# Side-chain swaps in a nanobody designed against a DUF3577 protein

The target was a DUF3577 domain-containing protein from Gammaproteobacteria.

Target sequence: MTSNEAKYFDLMTTGIGYLSRVREITPTDGNPFLGITIAALRGSTDDAQYTHFDCVVSGQQAKDIVRQLQSAITEDRKVLVSFVLSDLIGQSFVFQHGDKAGEPGINLKARLLKIHWAKVDGESVFSRQAA

Starting nanobody (VHH) sequence: QVQLVESGGGLVQAGDSLRLACAASGITVDRLLVGWFRQAPGKEREYIARIVLFSKITYYADSVKGRYTISRDNAKNTAYLQMNSLKPEDTANYYCAATRLLLLDTSESLYKYWGQGTQVTVSS

Backbone model:
């Protein structure tokens, strides 16, 4: 944070995950913003599982990095990032189709605040501590 | 290992167009962020444009926006700088440069690979 003082609570979630479903959203009476899905890795490296977060890209550095990665994401390359999310909330829904139709689900929503590093197809393309 | 070779420079008249090429070897050009810089006699080297790795996302300096276009041709392993509506003040030695990283600013120190330059001279 490069501004005056922090005015927000520190509800933070950190980890690594794959980026997908990047989309630019233009609300009728607001500024455009970027949405993105993060498939965050959890569990052990031998038995990795995923938790999905539906995110608004809010940090300026995170916006810049995501914009540069948009083509890689839409071309289904493996884009892996180290992330910091803020303001995690849960939203329930009901599955409409498939084997789970009628069952409840949980959509996890958050704000993508920072990216510490990024890899595309296993190759490092960004690190905050390296030029 | 990675090498960049510029070509396409020369002498042209004001109002003309010219296309510079930056041929890459040792790596596929899609894996490079490619930028162009220029240096007029007695001046500091100036950032002009870049095209981001793994994408068609492009950025331009204000001095050339609307007149220059950067692109990439993966089949020829080459990046291009199309320069239109050239002016005498565009006279400079033009360099292509590249890095394997995303960039957050335009500093030339962030580019790891450099060509030797190609001269563009625009007569009035």
């Amino acid at each position: 944070m490069t501004s005056n003082e922090a005015k927000y609570f520190d509800l933070m979630t950190t980890g690594i995950g794959y980026l997908s479903r990047v989309r630019e959203i233009t609300p009728t009476d607001g500024n455009p913003f970027l949405g993105i899905t993060i498939a965050a890795l959890r569990g052990s490296t031998d038995d990795a599982q995923y938790t999905h977060f539906d995110c608004v890209v809010s940090g300026q550095q995170a916006k810049d990095i995501v914009r540069q990665l948009q083509s890689a994401i839409t071309e289904d390359r493996k884009v892996l990032v180290s992330f910091v999310l803020s303001d995690l909330i849960g939203q329930s829904f009901v599955f409409q189709h498939g084997d789970k139709a009628g069952e409840p689900g949980i959509n996890l929503k958050a704000r993508l605040l920072k990216i510490h590093w990024a890899k595309v197809d296993g190759e490092s393309v960004f690190s905050r501590q390296a030029a | 290992q990675v090498q960049l070779v510029e070509s396409g420079g020369g002498l042209v008249q004001a109002g003309d167009s010219l296309r510079l090429a930056c041929a890459a070897s040792g790596i596929t050009v899609d894996r490079l962020l490619v930028g162009w810089f220029r240096q007029a006699p007695g001046k500091e080297r100036e950032y002009i444009a870049r095209i981001v790795l793994f994408s068609k996302i492009t950025y331009y300096a204000d001095s050339v926006k609307g007149r220059y276009t950067i692109s990439r041709d993966n089949a020829k392993n080459t990046a291009y700088l199309q320069m239109n509506s050239l002016k005498p003040e565009d006279t400079a030695n033009y360099y292509c440069a590249a890095t394997r990283l995303l960039l957050l600013d335009t500093s030339e120190s962030l580019y790891k690979y450099w060509g030797q330059g190609t001269q563009v001279t625009v007569s009035s």

The site comprised a helical face (Q61, D64, I65, R67, Q68, L69, S71, A72, E75), the loop residue R77, and strand residues V120 and E123 to S127. Numbering is sequential along each chain and follows no antibody scheme. All structures and binding outcomes were computational estimates, and none was measured.

In the starting binder, D30 and R31 of CDR1 formed salt bridges with target R77 and E123, respectively. In CDR2, V52 rested on target Q68, L53 on V125, and F54 on R77 and V120. CDR3 leucines 101 to 104 spanned the target's helix and strand. Each mutant was made from, and compared with, the best design so far, termed the reference.

1. For F54I with L101G, predicted affinity was severely compromised. Binder F54 had lain against target R77 and V120, and binder L101 against target V125, but the mutant could not be placed reliably. Losing the aromatic ring or loosening CDR3 with glycine could each have been responsible.

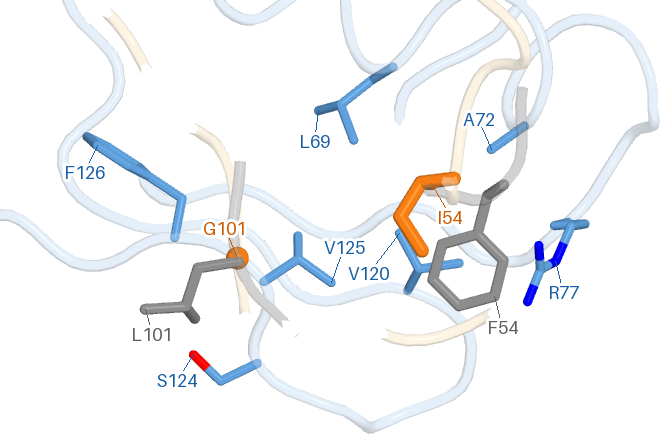
Binder swaps F54I and L101G, with old side chains in gray, new in orange, and target residues including R77, V120 and V125 in blue. Throughout, dashed lines are the polar contacts of just the one model drawn; the text follows the consensus of the predictions, so the two can differ.

2. With L53V and S55L, the binder was predicted to bind far less avidly. Binder L53 had covered target V125, while S55 had only grazed target Q68 and S71. No dependable binding mode remained. Valine may have been too short to reach the strand, or leucine too bulky beside the helix.

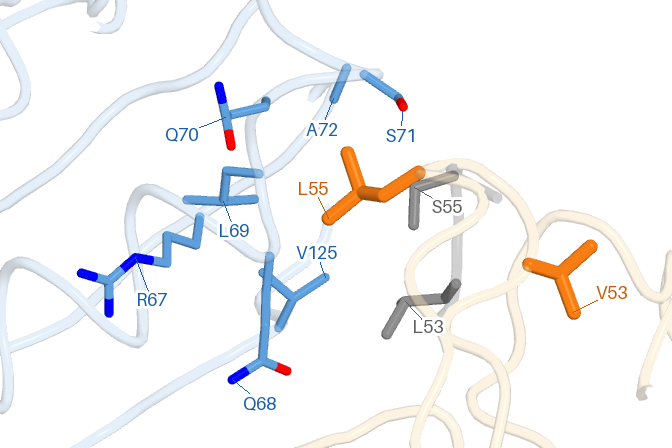
Binder swaps L53V and S55L, laid onto the earlier pose, with target Q68, S71 and V125.

3. Given F54L alone, the model expected greatly diminished binding. Phenylalanine had contacted target R77 and V120, whereas the leucine mutant had no convincing placement. Hydrophobicity was apparently insufficient here, perhaps because a shorter, branched side chain could not span both residues.

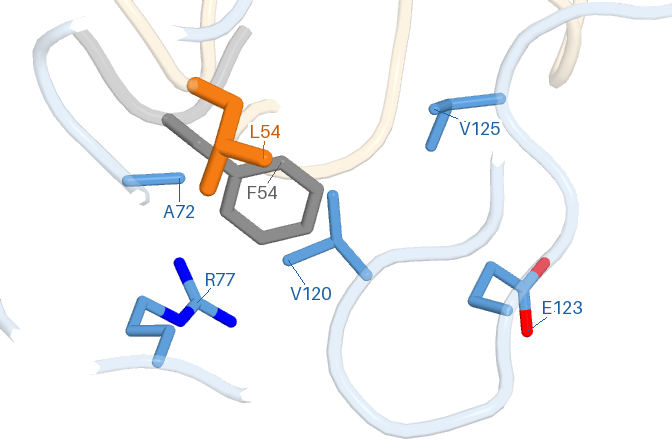
Binder swap F54L beside target A72, R77 and V120.

4. Computed against the reference, Y59H with R100D was strongly negative for binding. Binder Y59 had lightly touched target D64 and Q68, and binder R100 had skirted target E123 to V125. The mutant's position was uncertain. An aspartate near E123 might have been repelled, although the swaps were not separated.

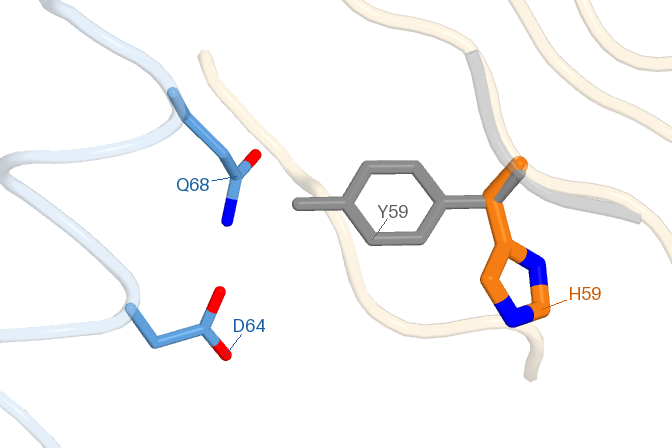
Binder swap Y59H, laid onto the earlier pose, with target D64 and Q68.

5. In modelled binding, F54Y with S55P made the binder far inferior to the reference. No reliable complex showed whether the new ring still met target R77 and V120. Tyrosine preserves aromatic character, whereas proline restricts the backbone and removes its amide hydrogen, so distortion of CDR2 was a plausible cause.

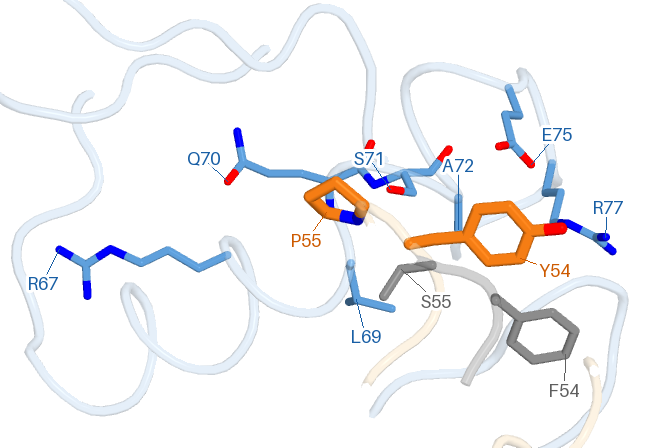
Binder swaps F54Y and S55P, laid onto the earlier pose, with target S71, A72 and R77.

6. The binder bearing L33D and L53P greatly underperformed the reference in prediction. Binder L33 had made no persistent target contact, while L53 had leaned on target V125. The mutant found no well-defined pose. Either a new charge at 33 or a rigid backbone at 53 could have disturbed the binding loops.

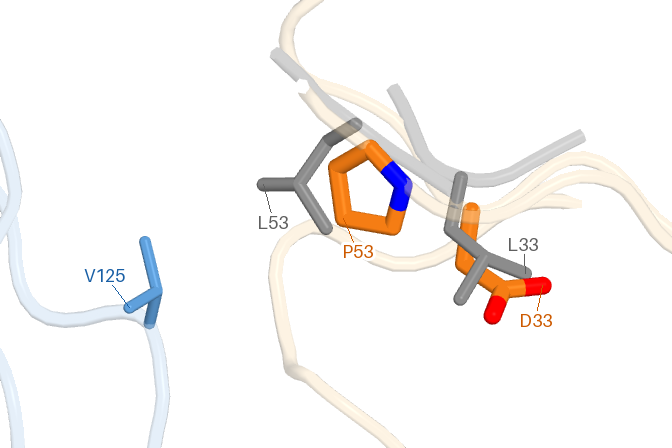
Binder swaps L33D and L53P with target V125.

7. For L102I, predicted affinity was improved, and this mutant became the reference. Both side chains nestled against target I65, Q68 and L69, and the backbone-to-backbone hydrogen bond with target V125 persisted. Side-chain packing, however, shifted from target V125 to F126. Isoleucine branches closer to the backbone, which probably suited the hydrophobic surface between helix and strand.

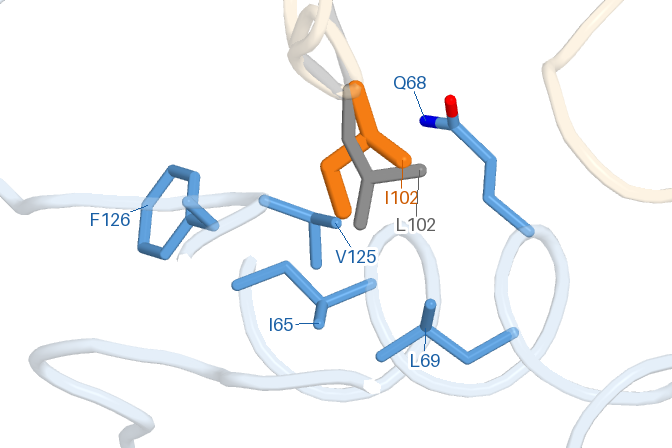
Binder swap L102I among target I65, Q68, L69, V125 and F126.

8. With T28S and L103P, the binder was expected to hold the target much less tightly. Binder T28 had lacked a lasting contact, but the backbone of L103 had been hydrogen-bonded to target Q68. The mutant could not be positioned with confidence. Proline was the likelier cause, since it could have disrupted that bond or bent CDR3.

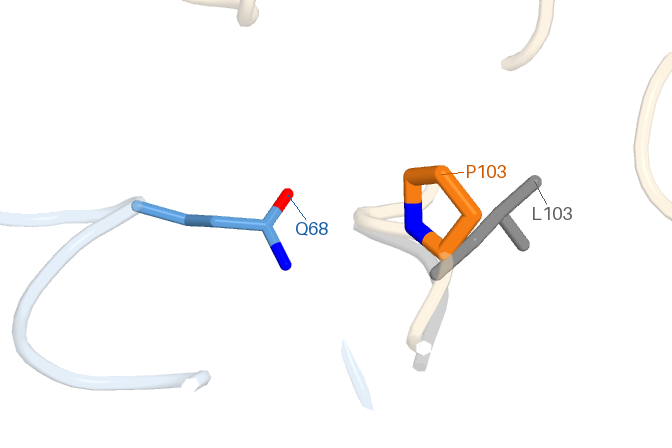
Binder swap L103P beside target Q68.

9. Given L33T and L101R, the model expected improved binding, and both swaps were carried forward. Neither residue at binder position 33 steadily touched the target, and R101 lay against target V125 as leucine had, presumably through its aliphatic stem. These contacts did not explain the gain.

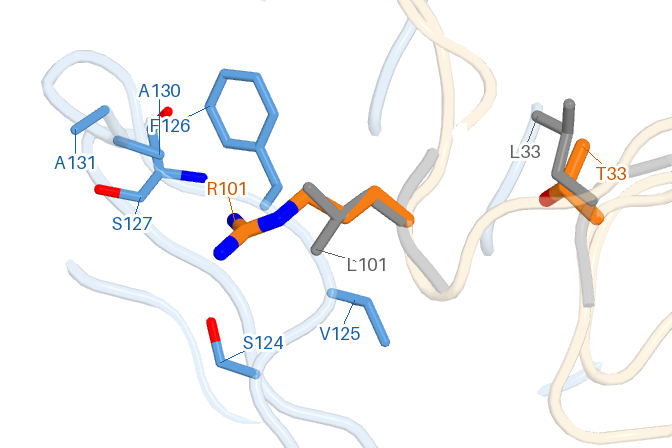
Binder swaps L33T and L101R with target S124, V125, F126 and S127.

10. The computed effect of S55L with R100Y was strongly negative for binding. Both original residues had been peripheral, with S55 near target Q68 and S71, and R100 near target E123 to V125. No credible complex emerged. Leucine may have crowded the helix, or tyrosine may have removed a useful positive charge near E123.

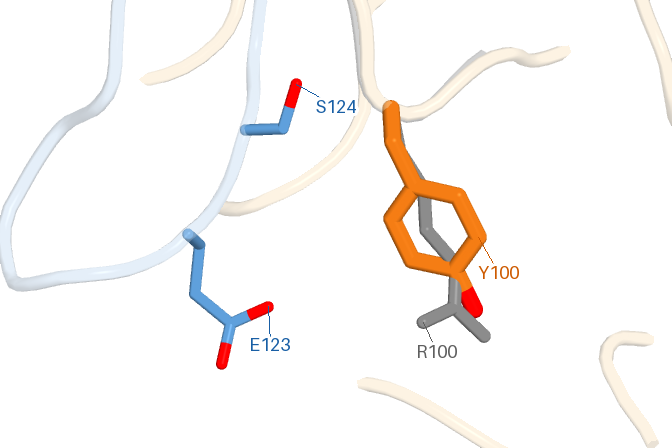
Binder swap R100Y beside target E123 and S124.

11. In predicted binding, V52T with L104Y left the binder far inferior to the reference. Binder T52 still rested on target Q68. Y104 kept leucine's contacts with target Q61, D64 and F126, reached I65, and hydrogen-bonded to Q61. The added contacts did not account for the loss, although partly burying new hydroxyl groups might have cost more than it returned.

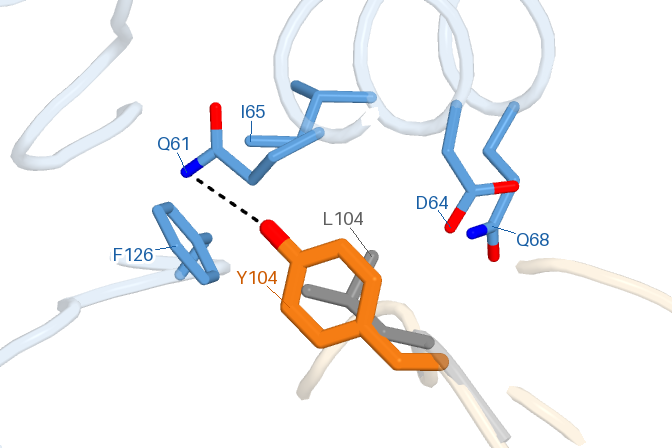
Binder swap L104Y among target Q61, D64, I65 and F126.

12. The binder bearing the reversion R101L performed much like the reference in the model, so R101 was retained. Either side chain covered target V125, although binder L104 lost its contact with target Q61. Because this mutant kept T33, the gain in mutant 9 probably came mainly from L33T, perhaps through an effect on the binder's own loops.

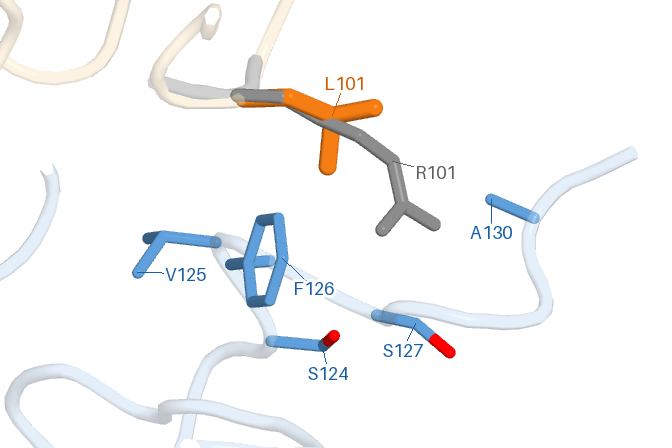
Binder swap R101L beside target V125, F126 and S127.

13. For I57M with Y59H, predicted affinity was essentially unaltered, and neither swap was kept. Binder M57 settled against target R67 and Q68, which isoleucine had only brushed, while H59 lost the packing that Y59 had by then made with Q68. Binder R101 also gained a hydrogen bond to the backbone of target S127. Gains and losses may have cancelled.

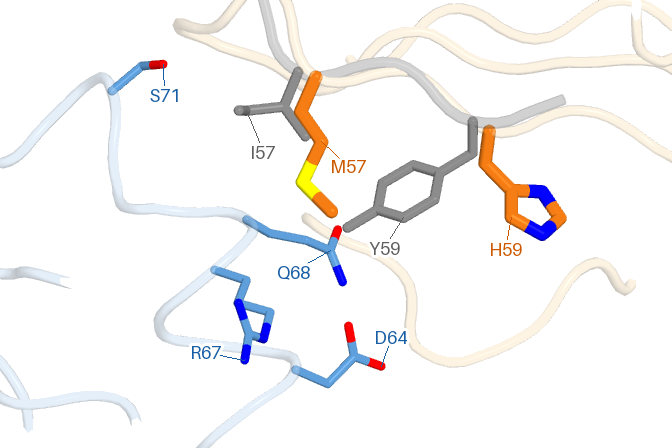
Binder swaps I57M and Y59H with target D64, R67, Q68 and S71.

14. With L53K and R101S, the binder was modelled as binding far less avidly. Binder K53 stayed on target V125 and formed a salt bridge with E123, but S101 scarcely reached V125. Binder F54 gained contacts with target E123 and V125, and binder S55 hydrogen-bonded to the backbone of target Q68. Poorer nonpolar cover of V125 may have outweighed these additions.

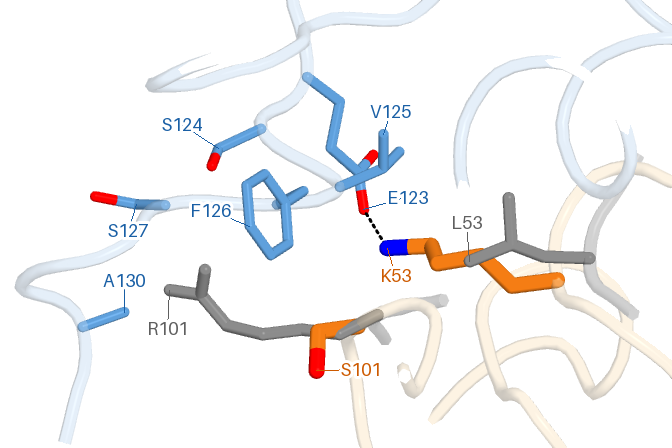
Binder swaps L53K and R101S with target E123, S124 and V125.

15. Given S55D and Y59P, the model expected sharply diminished binding. Binder S55 had sat at the edge of target Q68 and S71, and binder Y59 had pressed against Q68. The mutant's placement was unresolved. Proline could have deformed the end of CDR2 while removing the ring, and aspartate may have been costly to shield from water.

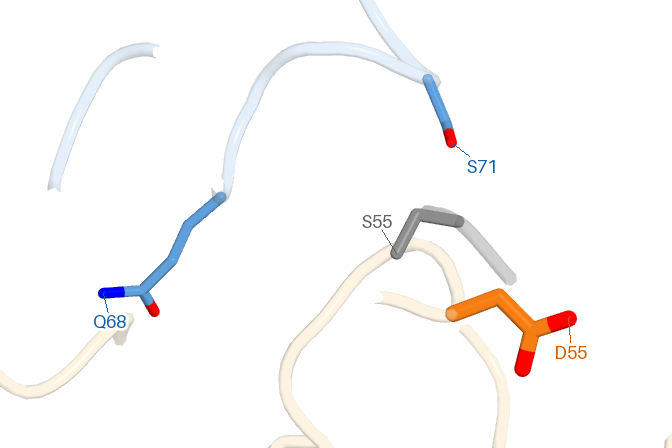
Binder swap S55D beside target Q68 and S71.

16. Computed against the reference, F54M was about neutral for binding and was not adopted. Methionine preserved the contacts with target R77 and V120, so a ring appeared dispensable. Its long, flexible chain may have supplied reach that leucine lacked, although F54L was tried in an earlier background.

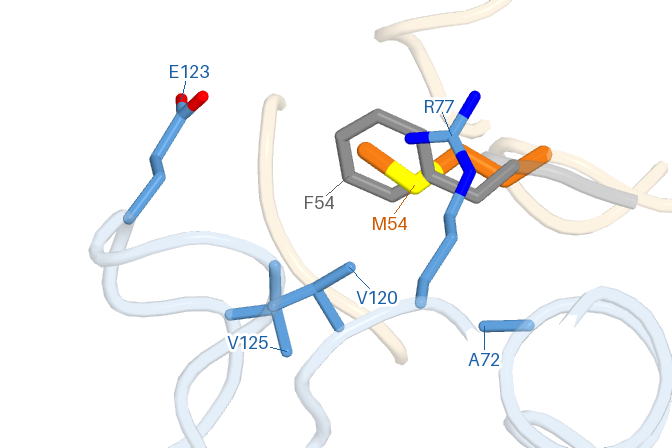
Binder swap F54M beside target A72, R77 and V120.

17. In expected binding, D30T left the binder on par with the reference, and D30 was retained. The salt bridge with target R77 gave way to a glancing contact. That ion pair presumably contributed little net energy, as is common where water competes for the charges.

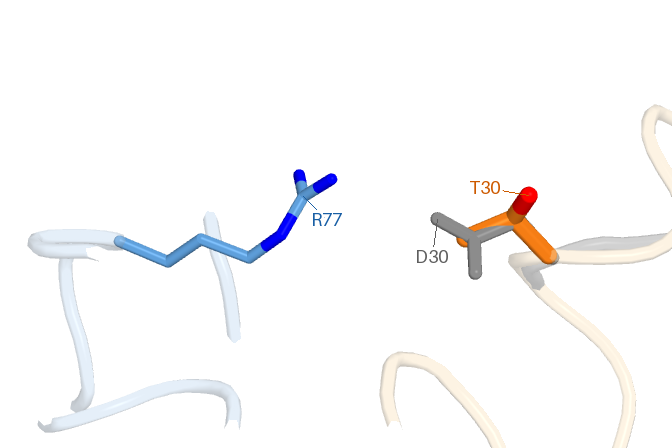
Binder swap D30T beside target R77.

18. The binder bearing F54Y and K112D outperformed the reference in predicted binding and replaced it. Binder Y54 met target R77 and V120 as phenylalanine had, and position 112 had no stable target contact before or after. The contacts offered no explanation, and neither swap could be credited alone. The acceptance of tyrosine here did point toward S55P as the problem in mutant 5.

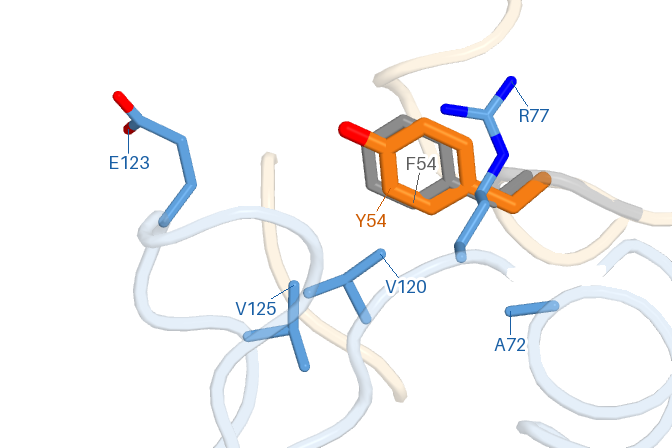
Binder swap F54Y beside target R77, V120 and E123.

Mutant 18 was the best design overall, carrying L33T, F54Y, L101R, L102I and K112D. Its predicted binding was far better than that of the starting nanobody, and its interface was modelled with confidence.

Final sequence: QVQLVESGGGLVQAGDSLRLACAASGITVDRLTVGWFRQAPGKEREYIARIVLYSKITYYADSVKGRYTISRDNAKNTAYLQMNSLKPEDTANYYCAATRRILLDTSESLYDYWGQGTQVTVSS

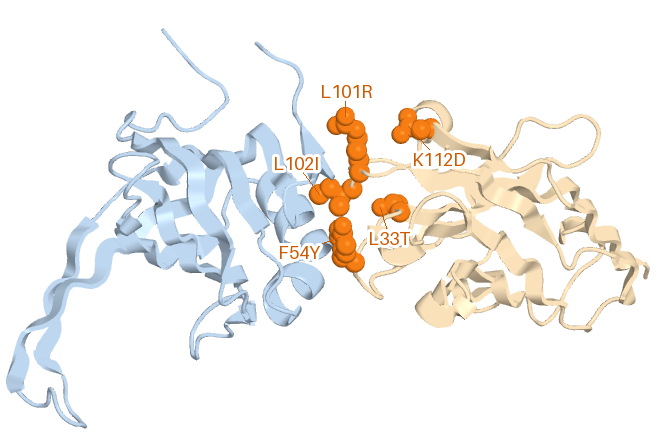
The whole final complex, with the target in pale blue, the binder in pale orange, and side chains differing from the start as orange spheres.

Taken together, the predictions favored a largely hydrophobic CDR3 segment bridging the target's helix and strand. Isoleucine was preferred to leucine at binder position 102, against target I65, Q68, L69 and F126, with binder L104 alongside. Backbone hydrogen bonds ran from binder 102 to target V125 and from binder 103 to target Q68. Target V125 was best covered by leucine at binder 53 and either leucine or arginine at 101, while binder V52, I57 and Y59 surrounded target Q68. Target R77 and V120 suited an aromatic or long, flexible side chain at binder 54. Threonine appeared favorable at binder 33 despite making no steady contact. The salt bridge from binder D30 seemed optional, and that from R31 went untested.

The predictions disfavored leucine at binder 54. They also disfavored mutants with proline in CDR2 or CDR3, replacements of L53, S55 or R100, very small residues at 101, or hydroxyl-bearing residues at both 52 and 104, although all of that evidence came from paired swaps. Overall, the models favored close nonpolar fit and preserved loop geometry over additional polar contacts.